# An antibody Fv against clostridial ribose 5-phosphate isomerase B

A lysine near the start of a helix marked this site on ribose 5-phosphate isomerase B from Clostridia, and loops from both chains of an antibody Fv gathered around it. All structures and outcomes here came from a structure prediction model and may not reflect real binding.

Target sequence: MKIGFGNDHAARGEIRAELMEHLKSRGHEVVDFGYAGEGAADYPVYARKVAHAVLSGEVECGILVCGTGIGMSIAANKVHGIRCAVCPDAYSAEKAREHNNANMIAIGARVVGPESLKVIMDSYLGATYNPKYDHRIAQIAEIEQAGE

Starting Fv: VH: EVKLHQSGAELVNPGASVKISCKAPGYNLAVPGIEWVKQRPGHGLEWIGEINLKNGKTNYNEKFKDKATFTADTSSNTAYMQLSSLTSDDSAVYYCAKEAIVYWGQGTTVTVSS VL: DIELTQSPSSMYASLGERVTITCKASQDVDDAINWFQQKPGKSPKTLIYHADTLLDGVPSRFSGSGSGQDYSLIISSLEFEDMGIYYCLQMDKNTATFGGGTKLELK

Binder residues carry HC (heavy chain) or LC (light chain) and are numbered sequentially along each chain. Each round tested several swaps on the parent, the best design up to that point.

At the start, target K132 lay against HC A100, LC A32 and LC H50 and formed salt bridges with LC D30 and LC D92. Target H135 was surrounded by HC E99, HC V102, HC Y103 and LC Y49.

## The heavy-chain loops and their light-chain neighbours

In round 1, the HC E99→Y/Y103→I and LC Y49→Q/D92→H variant looked like a far worse binder than the parent in the prediction. HC E99 had hydrogen-bonded to target H135, with both tyrosines packed against that histidine. LC Y49, a framework residue, had also bonded to the target K132 backbone, and LC D92 to target N130. The variant could not be placed reliably, so no single swap could be blamed.

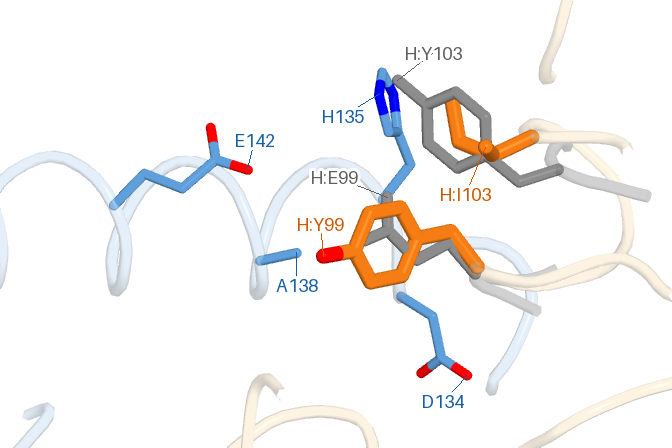
HC E99→Y/Y103→I is shown with old side chains in gray, new ones in orange and target D134, H135, A138 and E142 in blue. Here and below, any dashes link polar atoms that lie close in one sampled model; the text follows the consensus of the predictions, so the two can differ.

Under HC Y27→K/V31→Y in round 2, predicted binding was worse. In CDR-H1, HC V31 had rested on target D134, I137 and A138. The tyrosine kept target D134 but exchanged the others for target Y129, suggesting that a compact side chain fitted the helix better. HC position 27 only grazed target Q145 either way.

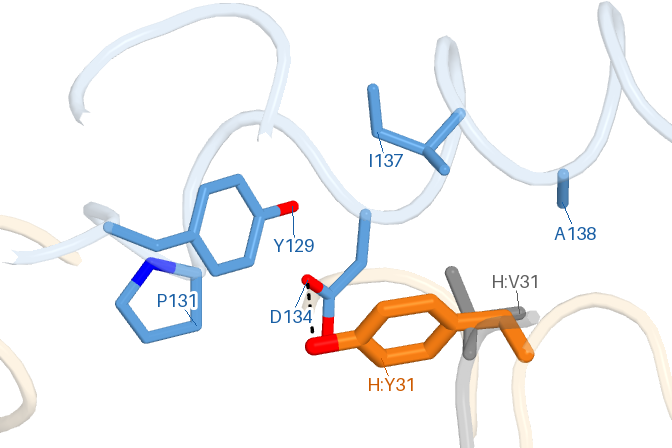
HC V31→Y is shown with target Y129, P131, D134, I137 and A138.

What HC N28→E/V102→S did to predicted binding in round 3 was reduce it. The CDR-H3 serine stayed against target H135 and added a hydrogen bond, while HC position 28 remained peripheral. Further hydrogen bonds appeared elsewhere, but HC E99 came off target A138 and HC A100 off target K132. The polar gains may not have repaid the lost packing.

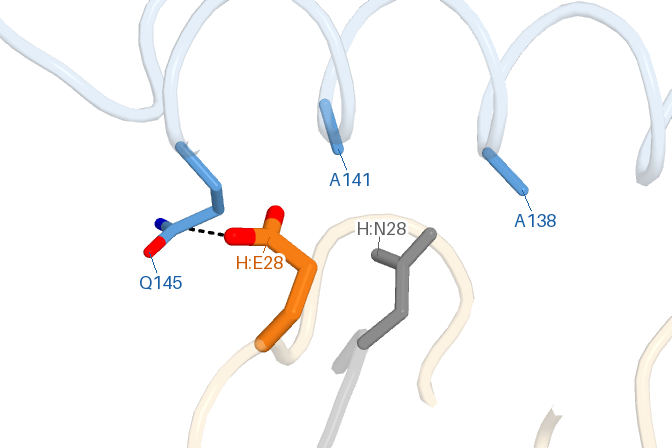
HC N28→E is shown with target A138, A141 and Q145.

For the modelled complex, round 4's HC A30→F/A100→M and LC A32→V/M91→R was a strongly affinity-reducing change. HC A100 and LC A32 had sat directly against target K132, while the other two positions only brushed the target. Larger side chains may have crowded the lysine, but there was no trustworthy pose to check. The starting design remained the parent.

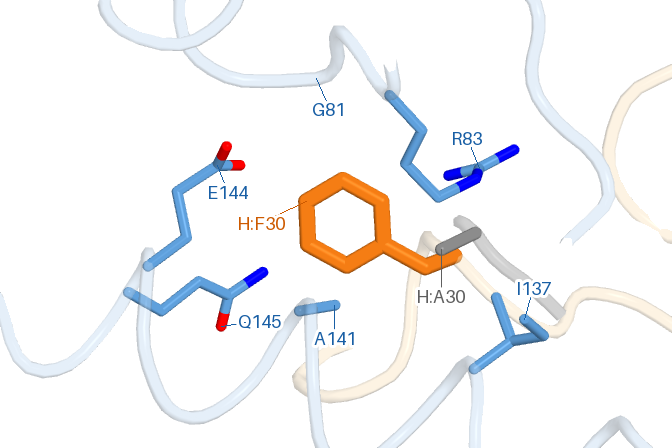
HC A30→F is laid onto the parent's pose near target R83, I137, A141 and Q145.

## CDR-L2 and the surroundings of target K132

Given HC T58→A and LC T53→D in round 5, the Fv was expected to bind better. In CDR-L2, the threonine's hydrogen bond to target R136 became a salt bridge, pairing a carboxylate with the arginine's positive charge. This was the likelier cause, since HC position 58 made no lasting contact, although the swaps were not separated. LC K93 also settled against target N130, and LC D30 lost a backbone hydrogen bond to target K132. Both swaps were carried forward.

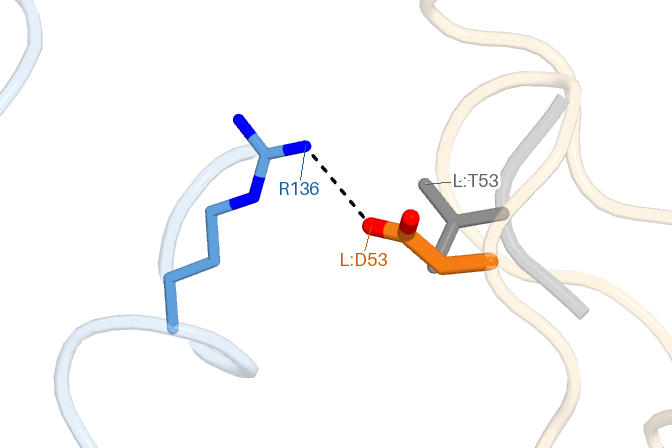
LC T53→D is shown with target R136.

Round 6, HC Y103→F and LC D30→P, seemed to hurt predicted binding. The phenylalanine lay against target H135 as the tyrosine had. In CDR-L1, the proline made a backbone hydrogen bond to target K132, which the aspartate only skimmed in this parent. These contacts did not explain the loss.

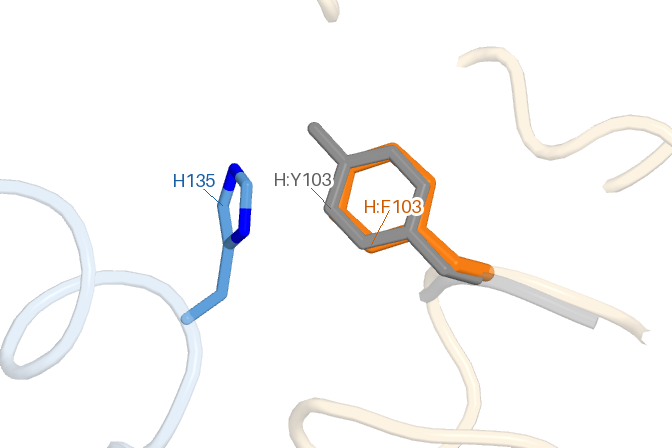
HC Y103→F is shown with target H135.

In round 7, the HC A30→P/A100→L and LC Y49→T/H50→Y variant looked like a much poorer binder in the model, and its position on the target was uncertain. In the parent, LC Y49 and LC H50 had together covered target Y133, H135 and R136. A short threonine probably could not match the tyrosine's reach. As in round 4, HC A100 had also been enlarged beside target K132, which offered another possible cause.

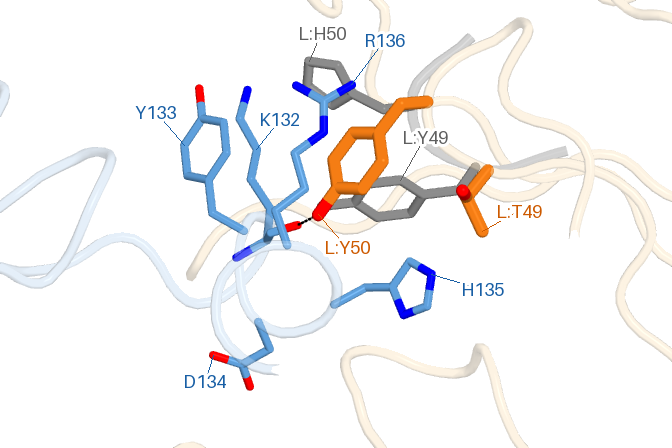
LC Y49→T/H50→Y is shown with target K132 through R136.

Under LC Y49→Q/D92→G in round 8, computed binding was far worse, again without a dependable pose. Glutamine can form hydrogen bonds but lacks the broad ring that had lain against target H135 and R136. Glycine left no side chain where LC D92 had bonded to target N130. Either loss could have mattered, and the round 5 design stayed the parent.

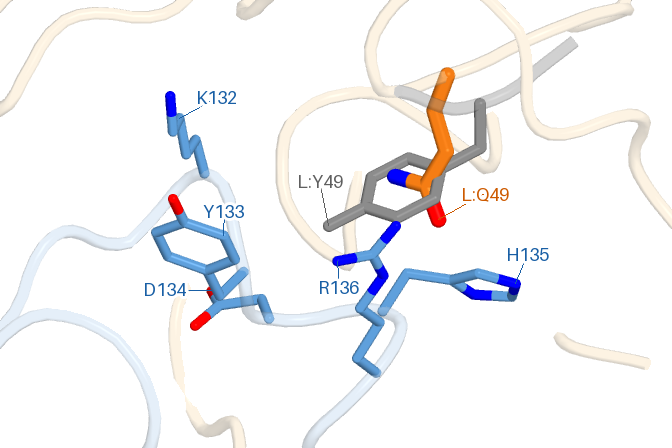
LC Y49→Q is shown with target K132 through R136.

## The rim around target P131

What HC G33→R/N52→D and LC M91→H/T95→S did to predicted binding in round 9 was improve it. The CDR-H1 arginine reached target P131 from a position that had made no stable contact. In CDR-L3, the histidine only brushed target N130 and K132, whereas methionine had packed against target P131 and K132. The other two positions stayed clear of the target. LC D30 regained its backbone bond to target K132, and LC K93 stopped packing against target N130. The arginine's reach was a plausible but unproven cause, and all four swaps were kept.

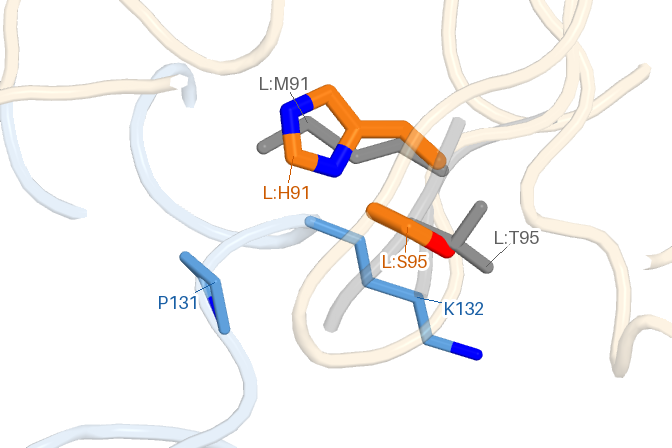
LC M91→H/T95→S is shown with target P131 and K132.

For the modelled complex, round 10's HC I101→F and LC N94→G was an affinity-enhancing change. HC position 101 held no steady contact before or after, and the glycine just reached target P131, but LC H91 now packed against target K132. The benefit may have been indirect, through the shape of CDR-H3 or CDR-L3. This variant became the parent.

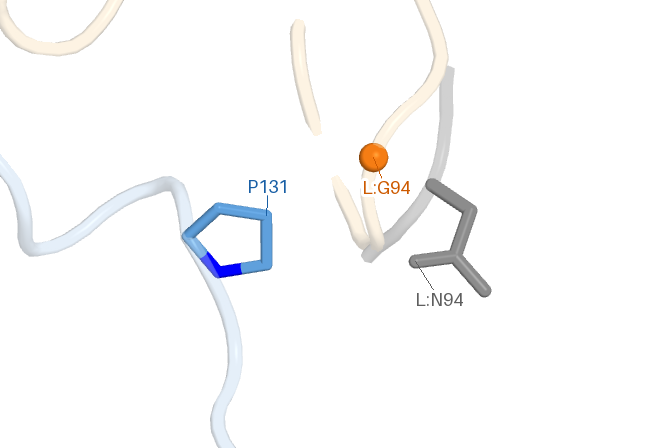
LC N94→G is shown with target P131.

Given HC R33→S and LC L55→S in round 11, the Fv was expected to bind far worse. In this parent, HC R33 both lay on target P131 and formed a salt bridge with target D134. Serine, short and uncharged, scarcely reached the aspartate. LC position 55 lost its light touch on target H135, LC Y49 let go of the target K132 backbone and R136, and LC K93 lost a backbone bond to target N130. The disturbance thus spread beyond the swapped positions.

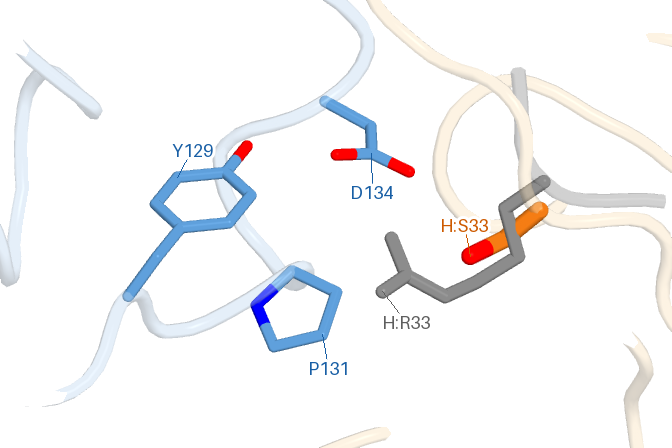
HC R33→S is shown with target Y129, P131 and D134.

## The light chain over target H135 and R136

Round 12, HC Y27→E and LC Y49→G, appeared to hurt modelled binding. HC Y27 had by now come to rest on target Q145, and glutamate did not hold that contact. Glycine gave up everything LC Y49 had done at target K132, H135 and R136. Losing either aromatic side chain could have explained the result.

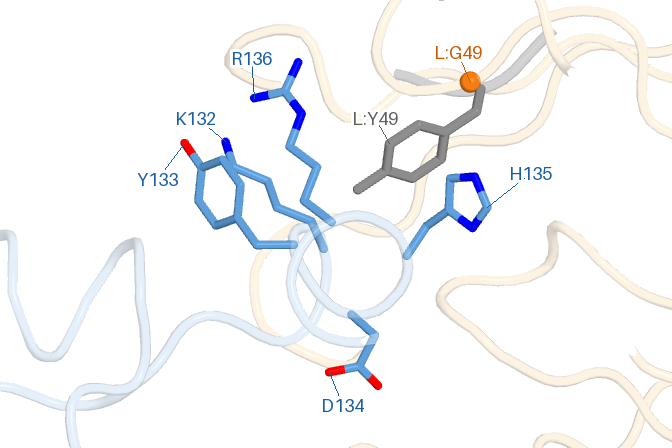
LC Y49→G is shown with target K132 through R136.

In round 13, the LC D53→N/L55→F variant looked like a worse binder than the parent in the prediction. Asparagine, similar in size to aspartate but neutral, lost the salt bridge to target R136, while phenylalanine only grazed target H135, as leucine had. LC H50 gained a hydrogen bond to target R136, but LC Y49 slipped from that arginine and the target K132 backbone, and HC Y27 from target Q145. Together with round 5, this suggested that negative charge mattered at LC position 53.

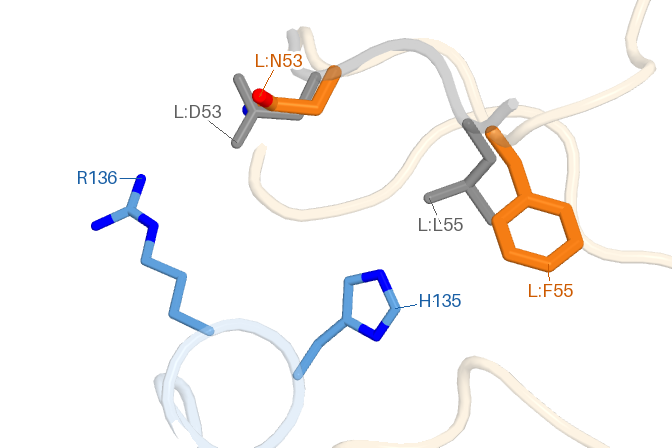
LC D53→N/L55→F is shown with target H135 and R136.

Under LC Y49→K/H91→L in round 14, predicted binding was far worse. The leucine kept the packing against target K132. The new lysine still touched target H135 but placed a positive charge beside target R136, making repulsion a likely contributor. LC H50 took over the bond to the target K132 backbone, and HC Y27 came off target Q145.

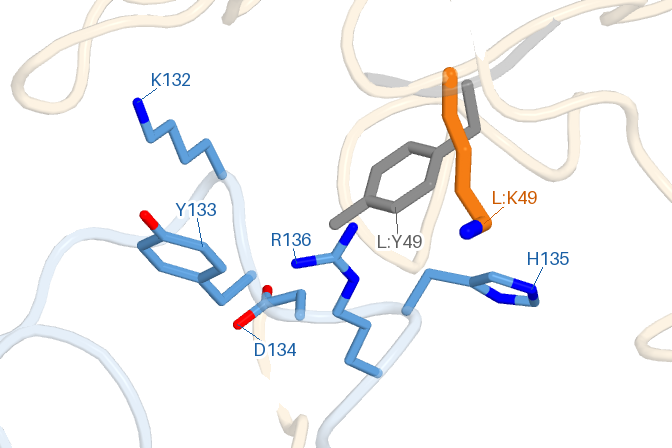
LC Y49→K is shown with target K132 through R136.

## The whole interface

The best design came from round 10 and was predicted to bind far better than the start. It carried HC G33→R/N52→D/T58→A/I101→F and LC T53→D/M91→H/N94→G/T95→S.

Final Fv: VH: EVKLHQSGAELVNPGASVKISCKAPGYNLAVPRIEWVKQRPGHGLEWIGEIDLKNGKANYNEKFKDKATFTADTSSNTAYMQLSSLTSDDSAVYYCAKEAFVYWGQGTTVTVSS VL: DIELTQSPSSMYASLGERVTITCKASQDVDDAINWFQQKPGKSPKTLIYHADDLLDGVPSRFSGSGSGQDYSLIISSLEFEDMGIYYCLQHDKGSATFGGGTKLELK

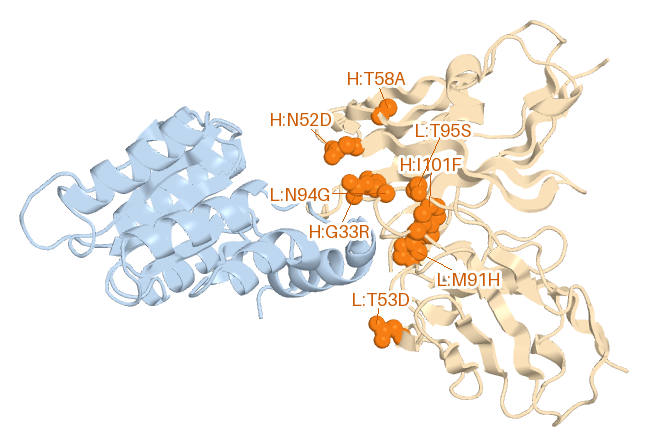
The final complex is shown with the target in pale blue, the binder in pale orange and side chains that differ from the start as orange spheres.

Because swaps always came in groups, preferences at single positions remained inferences. The predictions favored complementary charges along the target helix: an acid at LC position 53 for target R136, a long basic side chain at HC position 33 for target P131 and D134, and retention of LC D30 and LC D92 around target K132. They also favored tyrosine at LC position 49, since every variant replacing it fared worse, a compact hydrophobic residue at HC position 31, and HC E99, HC V102 and HC Y103 left in place around target H135. They disfavored designs that added bulk at HC A100 or LC A32, neutralized the partners of target D134 or R136, or set a positive charge beside target R136.